# Designing an antibody against an acylphosphatase surface

How does an antibody hold a surface that is part charge and part grease? This site on a bacterial acylphosphatase, a small enzyme that cleaves acyl phosphates, sets that problem. Arginines lie close to an aspartate, so a charged side chain that suits one neighbour may repel the next. Beside them lie small hydrophobic residues that offer contact area but little to bond with, and strand backbone that can accept or donate hydrogen bonds. The structures and binding outcomes discussed here are all computed predictions, not laboratory measurements.

The target is acylphosphatase from an Armatimonadota bacterium: MSSIIYRATIVVIGRVQGVGFRYWTVAEVHALRLPVTGTVRNQADGSVEVVAESADRSAIEQLLARLATGPGLARVDAVHPIYESSVERRYTDFKVSF

The binder is an antibody Fv, and its starting VH and VL are: VH: EVQLQQSGPELVKPGASVKISCKASGYDFIYYRVNWMKQSPEKSLEWIGEINPAIDATTDNQKFKAKATLTVDKSSSTAYMQLKSLTSEDSAVYYCARPRPGYWGQGTSVTVSS VL: DIVLTQSPASLAVSLGQRATISCRASESVLFNLQNFLQWYQQKPGQPPKVLIYAGKKRVSGVPARFSGSGSGTDFSLNIHPVEEDDIAMYFCQQRLSDPYTFGGGTKLEIK

The predicted pose of the binder on its target:
Amino acid sequence: MSSIIYRATIVVIGRVQGVGFRYWTVAEVHALRLPVTGTVRNQADGSVEVVAESADRSAIEQLLARLATGPGLARVDAVHPIYESSVERRYTDFKVSF
Amino acid sequence: EVQLQQSGPELVKPGASVKISCKASGYDFIYYRVNWMKQSPEKSLEWIGEINPAIDATTDNQKFKAKATLTVDKSSSTAYMQLKSLTSEDSAVYYCARPRPGYWGQGTSVTVSS
Amino acid sequence: DIVLTQSPASLAVSLGQRATISCRASESVLFNLQNFLQWYQQKPGQPPKVLIYAGKKRVSGVPARFSGSGSGTDFSLNIHPVEEDDIAMYFCQQRLSDPYTFGGGTKLEIK
């Protein structure tokens, strides 16, 4: 494999659960045609976790910028990404997980 | 180390405007909202509003909508609050803060005197 | 606007005893099983510092003698045992609905 796969594990903090955040995230990835695979899930501490993988780091950064706003009912107080590079691709699509 | 460094105290006449700065360091400025609070001499706290630096979007307390304008300069990681048409009721200490984890600036005293 | 009413406005407690501060919200601050209520400590000459978020969760580094309880509209901050260092103003704040209002504050003194 000649391309590097980047993975970001992104923790979204605020009033972000019960506001349609997870499905909105999937819709944003689709609407922007981002070459991103991964998952979005609620966490027990009230945050939302997004895992995003791509060979195109700028696609992950575009998603990150959208996550800073969230859907209309959300209030995003903070977005905290942790990047990894040279990872084995884990996901084939981008879906809500539980 | 996360820091929010506010500009120094202001002594101004009624009707003037002031612009308070809040310089952020030690973190990625665009990933955290910046909140502004007013603390009166009687120590009561009021939320003025917040700004999302990533998109220059504000949420304002309607009480302060005509009084305060929130802006950011992403290149210098600095948030600003402009207070206009000052009266003695605007004399207070003003704070900037980022939510979770909560870090507050040191405060900026504004004194409006005739 | 959600009004937060703190009581008492002032509280004097002996060292080693329990201090209890109440915060009542005019509307529930519970949403999706989370309480959007924070407690702050403000020592003289300093900015406020968050002690408790989500009604009962301590911020990292806050001593276990600070505890939060309650849900919905009725919340309490407990300090036990009270120490000299706890002389401060204490505020609750809701962050469910803008404007994000504060309680009127409670002054804690050592008697």
């Amino acid at each position: 494999m000649s391309s590097i796969i980047y993975r970001a594990t992104i923790v979204v903090i605020g009033r972000v659960q019960g506001v349609g955040f997870r499905y909105w995230t999937v819709a944003e990835v689709h609407a922007l045609r981002l070459p991103v695979t991964g998952t979005v899930r609620n966490q027990a501490d009230g945050s939302v976790e997004v895992v995003a993988e791509s060979a195109d780091r700028s696609a992950i950064e575009q998603l990150l910028a959208r996550l800073a706003t969230g859907p209309g009912l959300a209030r995003v107080d903070a977005v905290h990404p942790i990047y990894e590079s040279s990872v084995e691709r884990r996901y084939t699509d981008f879906k809500v997980s539980f | 180390e996360v820091q929010l460094q506010q500009s120094g105290p202001e002594l101004v006449k009624p009707g003037a405007s002031v612009k308070i700065s809040c310089k952020a360091s030690g973190y990625d400025f665009i990933y955290y909202r910046v909140n502004w609070m007013k603390q009166s001499p009687e120590k009561s706290l009021e939320w003025i509003g917040e700004i999302n630096p990533a998109i220059d979007a504000t949420t304002d307390n309607q009480k302060f909508k005509a009084k305060a304008t929130l802006t950011v300069d992403k290149s210098s990681s600095t948030a600003y609050m402009q207070l206009k048409s000052l009266t003695s009721e605007d004399s207070a200490v003003y704070y900037c803060a980022r939510p979770r984890p909560g870090y507050w600036g040191q405060g900026t005293s504004v004194t409006v005197s005739s | 606007d959600i009004v937060l009413t703190q009581s008492p406005a002032s509280l004097a407690v002996s060292l080693g005893q329990r201090a209890t501060i109440s915060c009542r919200a005019s509307e529930s601050v519970l949403f999706n099983l989370q309480n959007f209520l924070q407690w702050y400590q403000q020592k003289p000459g300093q900015p406020p510092k968050v002690l408790i978020y989500a009604g009962k969760k301590r911020v990292s580094g806050v001593p276990a003698r600070f505890s939060g309880s309650g849900s919905g509209t009725d919340f309490s901050l407990n300090i036990h045992p009270v120490e000299e260092d706890d002389i401060a103003m204490y505020f609750c704040q809701q962050r469910l609905s803008d404007p994000y209002t504060f309680g009127g504050g409670t002054k804690l003194e050592i008697k």

Residues are numbered sequentially along each chain. In the starting model, VH Y31 packs on the target's L64, V79 and P81, and VH R33 bonds to the strand at V76 and D77. On the other side, VL F31 and VL F36 pack on the target's R15, while VL R95 forms a salt bridge with its D77. This start is the first incumbent, and each candidate is compared with the incumbent of its moment.

1. What do VH N52S and I55R in CDR-H2, VH P99L in CDR-H3 and VL F31T in CDR-L1 do together to the interaction with the target?
Result: They are predicted to loosen it greatly, and the incumbent stays. VH R55 gains hydrogen bonds to target backbone from T69 to A74. Against that, VH N52 loses its bond to the backbone of A68, VH P99 its packing on D77, and VL F31 its packing on R15, G18 and V19. Threonine is smaller than phenylalanine and has no ring, which may be part of the cost, but the four mutations can't be separated.

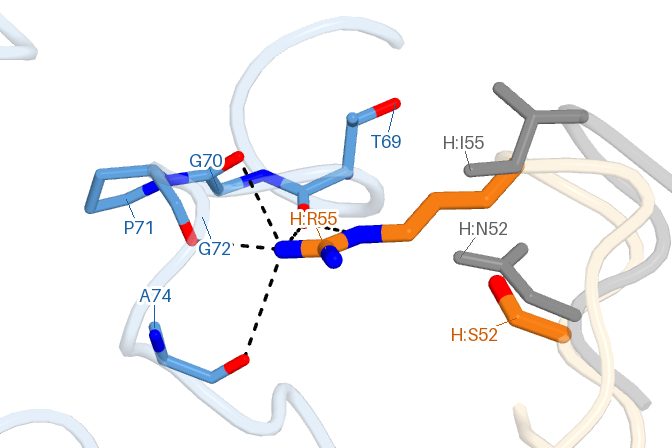
The old binder laid onto the new pose, showing VH I55R and N52S near the target's T69, G70, P71, G72 and A74, with old side chains gray, new ones orange and target residues blue. In every panel, a dashed line is a polar contact in that particular model; the text follows the consensus of the predictions, so the two can differ.

2. Does the candidate with VH Y32K in CDR-H1 and VL R95F in CDR-L3 outperform the incumbent at binding?
Result: No, it is predicted to underperform by a wide margin, so the incumbent is kept. VH Y32 had packed on the target's A78, and VL R95 had paired with D77. The model gives no reliable pose for the new pair, so their contacts can't be read. One likely factor is that phenylalanine, being uncharged, cannot replace the salt bridge.

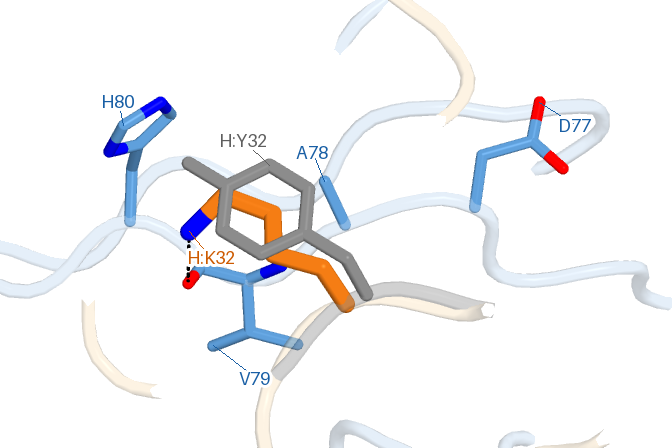
VH Y32K near the target's D77, A78, V79 and H80.

3. Is the candidate carrying VH Y31F and R33Q in CDR-H1, VH I55Y in CDR-H2 and VL R95D in CDR-L3 predicted to be the better binder here?
Result: No, it is predicted to be far worse, and the incumbent remains. Three anchors change at once: VH Y31 on the hydrophobic patch, VH R33 on the strand, and VL R95 opposite the target's D77. VH I55 had packed on T69. The new pose is too uncertain to interpret, though an aspartate at VL 95 would probably repel D77 where arginine attracted it.

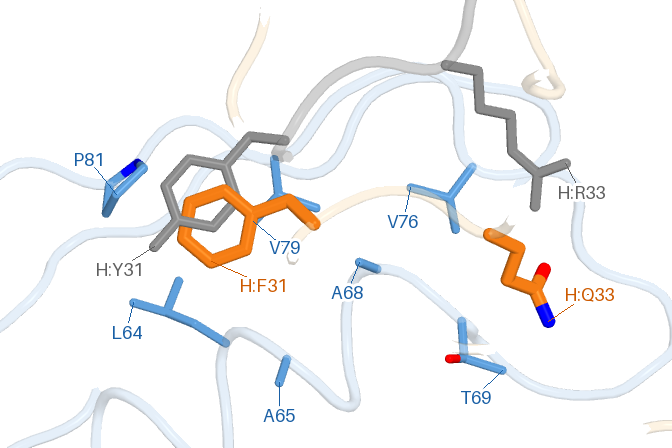
VH Y31F and R33Q near the target's L64, A65, A68, T69, V76, V79 and P81.

4. Are VL F36R in CDR-L1 and VL L96I in CDR-L3 expected to be affinity-enhancing or affinity-reducing?
Result: Together they are expected to be strongly reducing, and the incumbent stands. VL F36 had packed on the target's R15, and the backbone of VL L96 had bonded to that same residue. No trustworthy pose shows what replaces these contacts. Arginine at VL 36 would bring positive charge towards a positive residue, a plausible source of trouble.

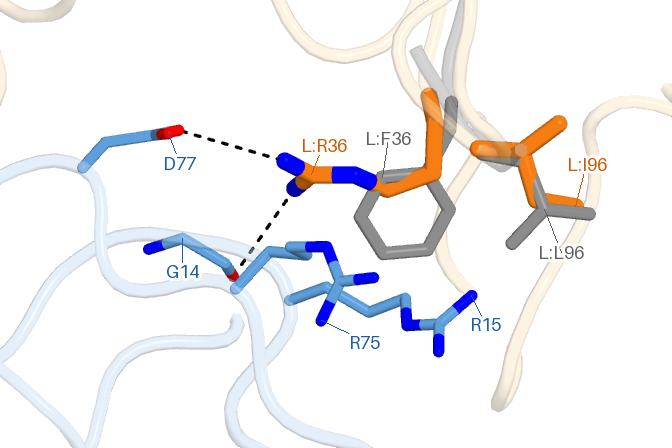
VL F36R and L96I near the target's G14, R15, R75 and D77.

5. What happens to the interaction when VH Y31R is combined with VL F36Y, R95A and S97A?
Result: The combination is predicted to weaken it severely, so the incumbent holds its place. VH R31 keeps the backbone pairing with the target's V79 but loses the packing on L64, V79 and P81. VL Y36 still packs on R15, and VL S97 had no steady contact to lose. VL A95 can't make the salt bridge to D77. VH R100 now makes one instead, yet that evidently doesn't rescue the prediction.

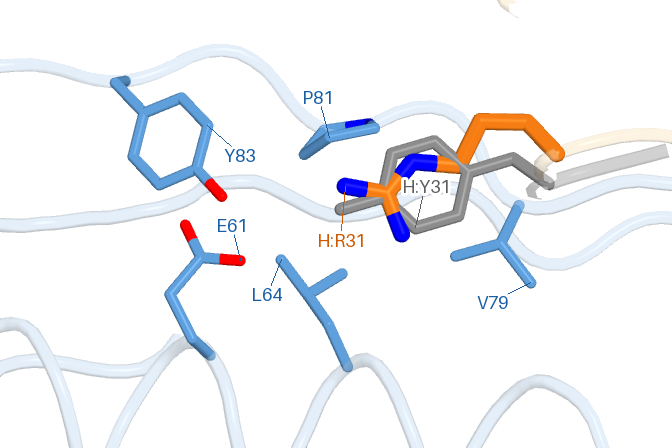
VH Y31R near the target's E61, L64, V79, P81 and Y83.

6. Does a candidate with VH Y31K and R33H, plus VL F31K and N32D, outperform the incumbent?
Result: No, it is predicted to fall far short, and the incumbent is unchanged. VH Y31 and VL F31 had supplied aromatic packing at opposite ends of the site, VH R33 had bonded to the strand, and VL N32 had packed on the target's Q17 and G18. The resulting pose is unreliable. Lysine in place of both aromatics gives up two rings, and at VL 31 it also puts positive charge near R15, which may hurt.

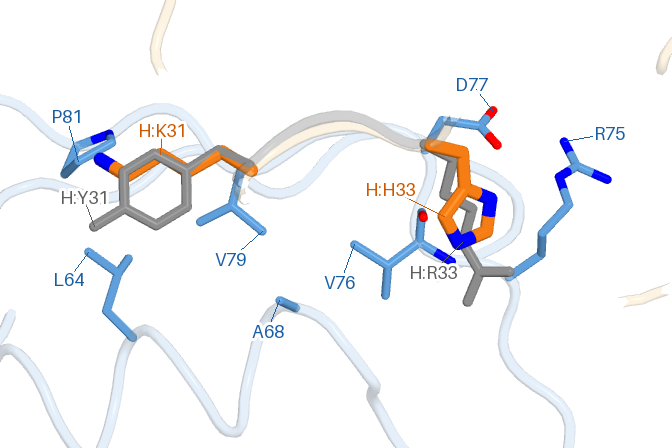
The variant laid onto the earlier design's pose, showing VH Y31K and R33H near the target's L64, A68, R75, V76, D77, V79 and P81.

7. Is the VL F36W candidate, a single mutation in CDR-L1, predicted to be the better binder?
Result: No, it is predicted to be far worse, and the incumbent stays. Phenylalanine had packed on the target's R15. Tryptophan is aromatic too, but the model no longer settles on a dependable pose. Since nothing else changes, the loss belongs to this mutation, and the larger side chain may simply not fit.

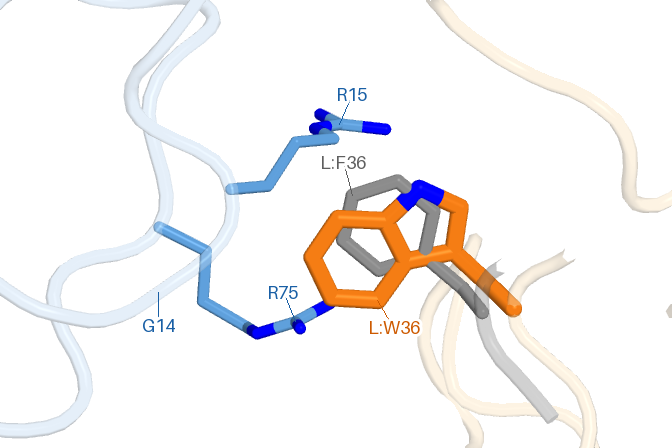
VL F36W near the target's G14, R15 and R75.

8. Is VH R100A, a single mutation in CDR-H3, expected to be affinity-enhancing or affinity-reducing?
Result: It is expected to be enhancing, and this candidate becomes the incumbent. Arginine had packed on the target's I13. Alanine still does, and its backbone now bonds to H80, while VH R33 adds packing on D77. A small, uncharged residue probably suits hydrophobic I13 better than a long, charged one.

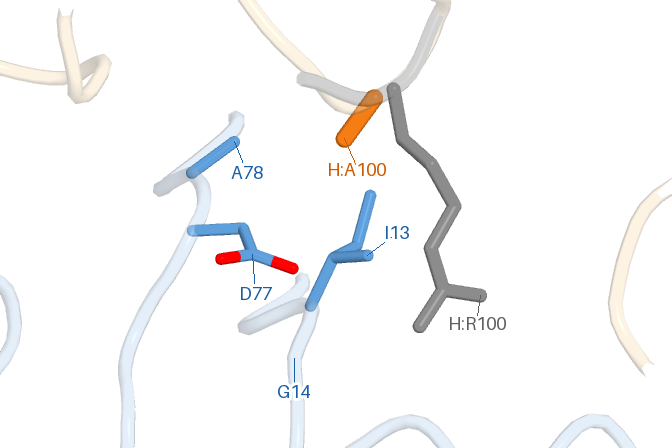
VH R100A near the target's I13, G14, D77 and A78.

9. What do VH P99V in CDR-H3 and VL F31W in CDR-L1 do to the interaction?
Result: They are predicted to loosen it, so the incumbent with VH A100 is retained. VH V99 still packs on the target's D77, and VL W31 still packs on R15 and V19, just as the old residues did. The contacts therefore don't explain the loss, nor do they show which mutation causes it.

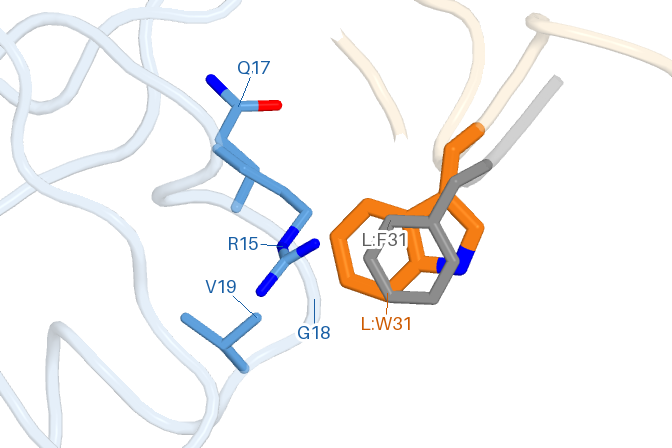
VL F31W near the target's R15, Q17, G18 and V19.

10. Does the candidate with VH N52F and I55N in CDR-H2, and VL L96N and Y100L in CDR-L3, outperform the incumbent?
Result: Yes, it is predicted to outperform, and all four mutations carry forward. VH N52 had made only marginal contact, whereas F52 packs on the target's A68, V76, D77, A78 and V79. VH N55 bonds to T69 and to the backbone of A65. VL N96 adds a side-chain bond to R15, and VL L100 keeps its packing on R75 without tyrosine's hydrogen bond. The broad hydrophobic contact of F52 is a likely contributor, but the gain belongs to the set.

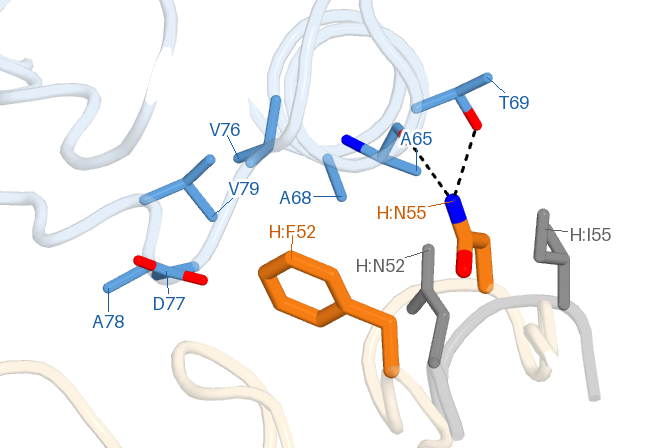
VH N52F and I55N near the target's A65, A68, T69, V76, D77, A78 and V79.

11. Is a candidate with VH R33K, F52G and A100G, plus VL N96Q, predicted to be the better binder?
Result: No, it is predicted to be far worse, and the incumbent stays. VH K33 keeps its bonds to the strand. VH G52 loses all the packing of F52, VH G100 loses contact with the target's I13, and VL Q96 keeps only the backbone bond to R15. Glycine has no side chain to fill the space, which probably matters at VH 52, though the mutations were not tested apart.

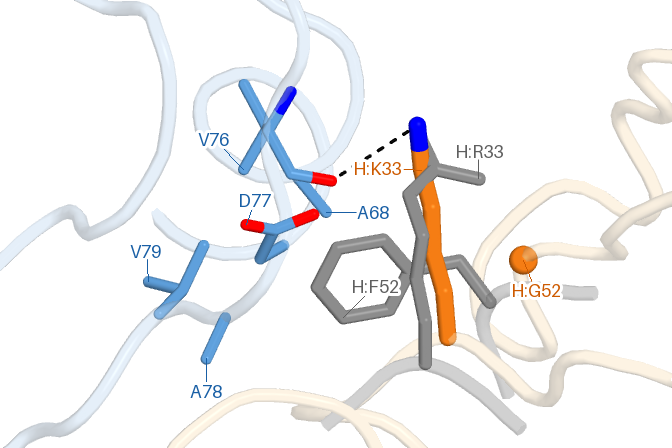
VH R33K and F52G near the target's A68, V76, D77, A78 and V79.

12. Are VH R33K in CDR-H1 and VL S97A in CDR-L3, taken together, expected to be affinity-enhancing or affinity-reducing?
Result: They are expected to be enhancing, and the pair joins the incumbent. VH K33 keeps the side-chain bond to the backbone of the target's V76, the backbone pairing with D77 and the packing on both, although its charge sits near that of R75. VL 97 has no steady contact before or after. These contacts don't account for the gain.

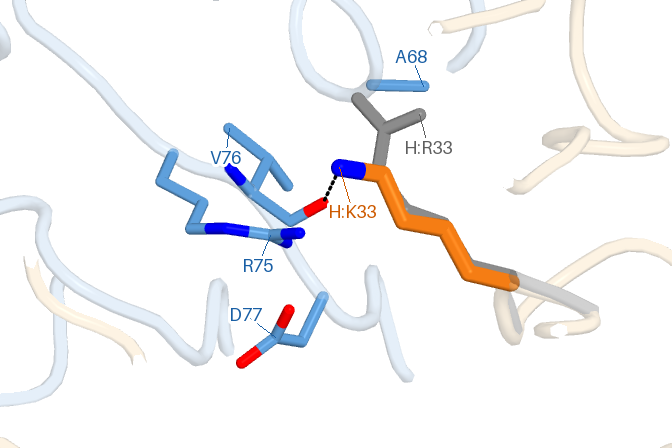
VH R33K near the target's A68, R75, V76 and D77.

13. What do VH N55Y in CDR-H2 and VL N32Q in CDR-L1 do to the interaction?
Result: They are predicted to loosen it, and the incumbent stays. VH Y55 packs on the target's A65 and A68 and bonds to the backbone of L64, but the bonds of N55 to A65 and T69 are gone. VL Q32 keeps G18 and loses Q17. VH F52 also loses its packing on V76 and D77. Tyrosine's bulk may disturb its neighbour, though VL N32Q could share the blame.

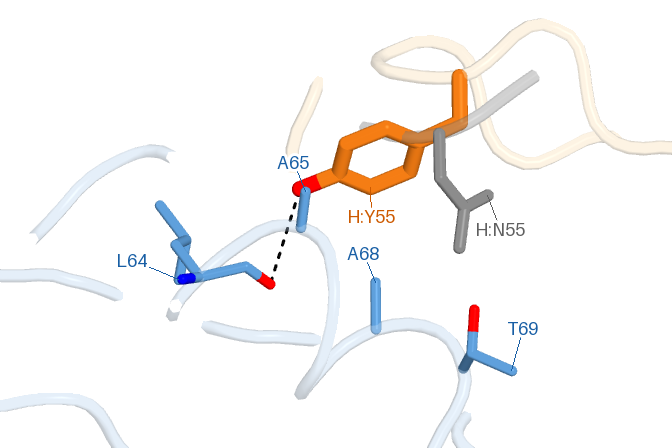
VH N55Y near the target's L64, A65, A68 and T69.

14. Does a candidate with VH K33L, and VL F31M, F36Y and R95V, outperform the incumbent?
Result: No, it is predicted to underperform badly, and the incumbent is kept. VH L33 retains the backbone pairing with the target's D77 but not the side-chain bond to V76. VL M31 packs only on R15, VL Y36 still packs there, and VL V95 has lost the salt bridge to D77. Two charged side chains have become hydrophobic ones that can't form those polar contacts, a probable part of the loss.

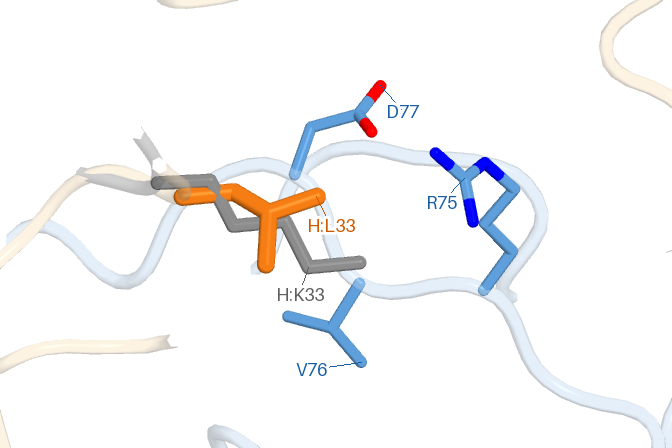
VH K33L near the target's R75, V76 and D77.

15. Is the VH Y31L candidate, a single mutation in CDR-H1, predicted to be the better binder?
Result: No, it is predicted to be worse, so tyrosine remains in the incumbent. Leucine keeps the backbone pairing with the target's V79 and the packing on V79 and P81, but not the packing on L64. VH F52 also loses its contact with V79. Hydrophobic character alone seems insufficient here, and the missing aromatic ring is a reasonable suspect.

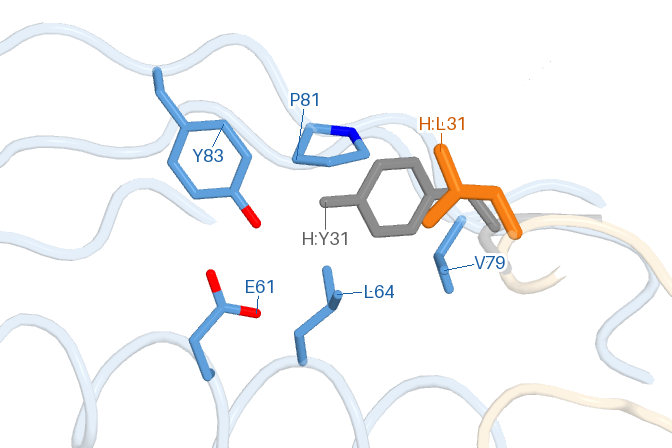
VH Y31L near the target's E61, L64, V79, P81 and Y83.

16. Are VH Y31S, Y32D and K33L in CDR-H1, with VH F52I in CDR-H2, expected to be affinity-enhancing or affinity-reducing?
Result: Together they are expected to be strongly reducing, and the incumbent stays. VH S31 packs only on the target's P81 and loses the pairing with V79. VH D32 keeps its contacts with A78 and H80, but VH L33 makes only marginal contact, and VH I52 keeps just A68. Serine and isoleucine are smaller than the rings they replace, which fits the lost packing.

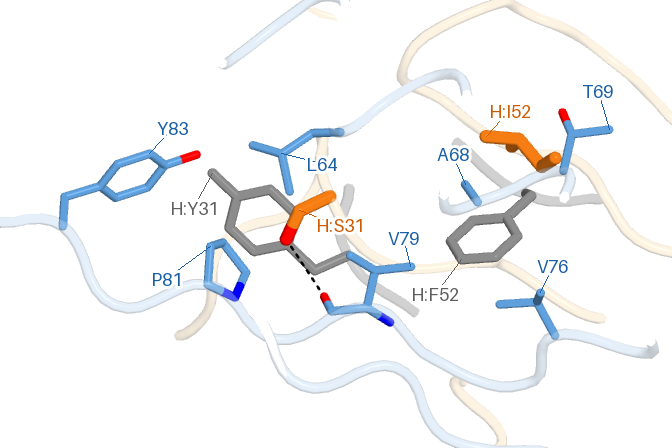
VH Y31S and F52I near the target's L64, A68, T69, V76, V79, P81 and Y83.

17. What does VL F31H, alone in CDR-L1, do to the interaction?
Result: Nothing notable is predicted; the interaction holds about as before, and the incumbent keeps its phenylalanine. Histidine still packs on the target's R15 and bonds to the backbone of Q17 and G18, but it gives up packing on G18 and V19. VL N32 gains a bond to Q17 as VL N96 loses its side-chain bond to R15. Polar gains and lost packing may roughly cancel.

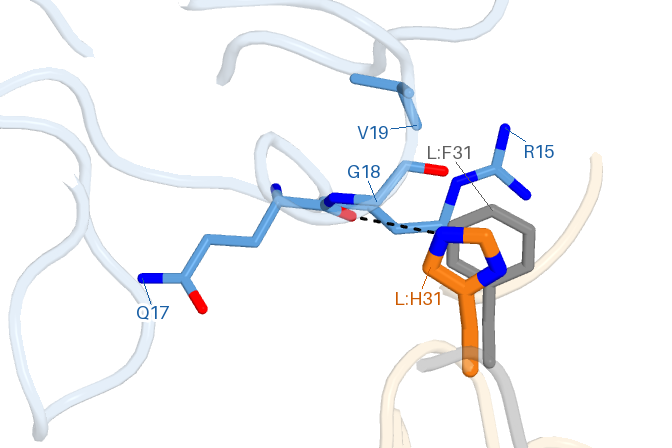
VL F31H near the target's R15, Q17, G18 and V19.

18. Does a candidate with VH Y32E and N55S, plus VL R95S and D98G, outperform the incumbent?
Result: No, it is predicted to fall far behind, and the incumbent stands. VH E32 still packs on the target's A78 but loses the bond to H80, and VH S55 packs on A65 without the bonds of N55. VL S95 and G98 lose salt bridges to D77 and R75 respectively. Neither replacement carries a charge, so neither can restore those pairings, a likely part of the loss.

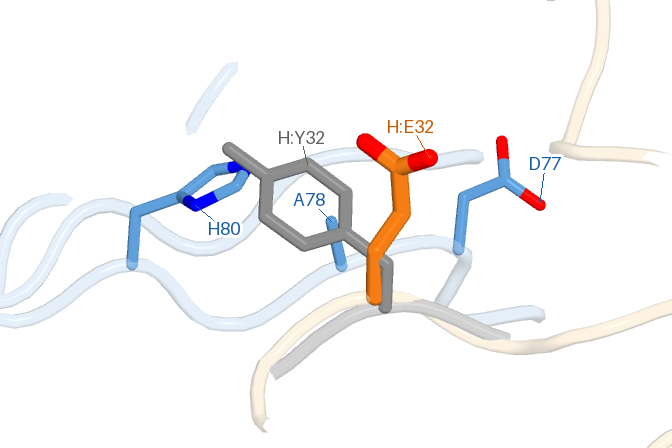
VH Y32E near the target's D77, A78 and H80.

The overall best is therefore the candidate with VH R33K and VL S97A, built on the earlier gains. Against the start it carries VH R33K, N52F, I55N and R100A, and VL L96N, S97A and Y100L, and it is predicted to bind far better.

The final VH and VL are: VH: EVQLQQSGPELVKPGASVKISCKASGYDFIYYKVNWMKQSPEKSLEWIGEIFPANDATTDNQKFKAKATLTVDKSSSTAYMQLKSLTSEDSAVYYCARPAPGYWGQGTSVTVSS VL: DIVLTQSPASLAVSLGQRATISCRASESVLFNLQNFLQWYQQKPGQPPKVLIYAGKKRVSGVPARFSGSGSGTDFSLNIHPVEEDDIAMYFCQQRNADPLTFGGGTKLEIK

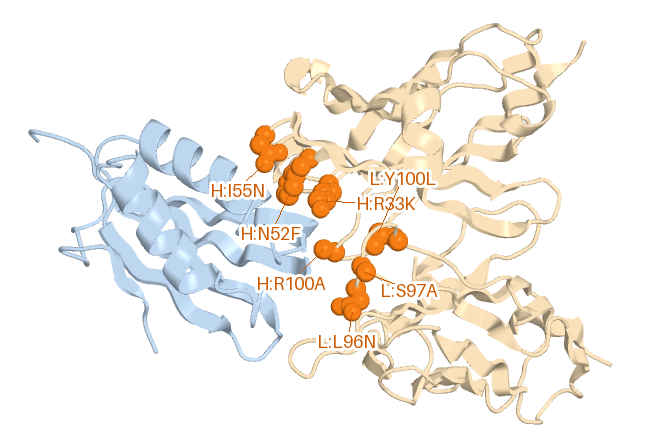
The whole final complex, with the target pale blue, the binder pale orange and the side chains that differ from the start shown as orange spheres.

What, then, does this target want from a binder? At VH 31 the predictions favor tyrosine, against L64, V79 and P81. Leucine alone does worse, and phenylalanine, arginine, lysine and serine all appear in losing sets. At VH 52 they favor a large aromatic over the small hydrophobic patch, and at VH 55 an asparagine that can bond to A65 and T69, though both arrived in one set. VH 33 seems to want a basic residue that reaches the strand. Lysine appears in both a winning and a losing set, so its edge over arginine is less certain. At VH 100, small alanine is favored over arginine, while glycine appears only in a losing set.

On the light chain, VL 36 favors phenylalanine against R15, and tryptophan there is the clearest thing to avoid. VL 31 accepts phenylalanine or histidine about equally. VL 95 appears to need arginine to pair with D77, since every set that replaced it is predicted to do far worse, though never in isolation. VL 96 favors asparagine beside R15, again with the credit shared. Overall, the predictions favor rings on the hydrophobic patch and opposite charges across the site, and they advise against giving up several anchors at once.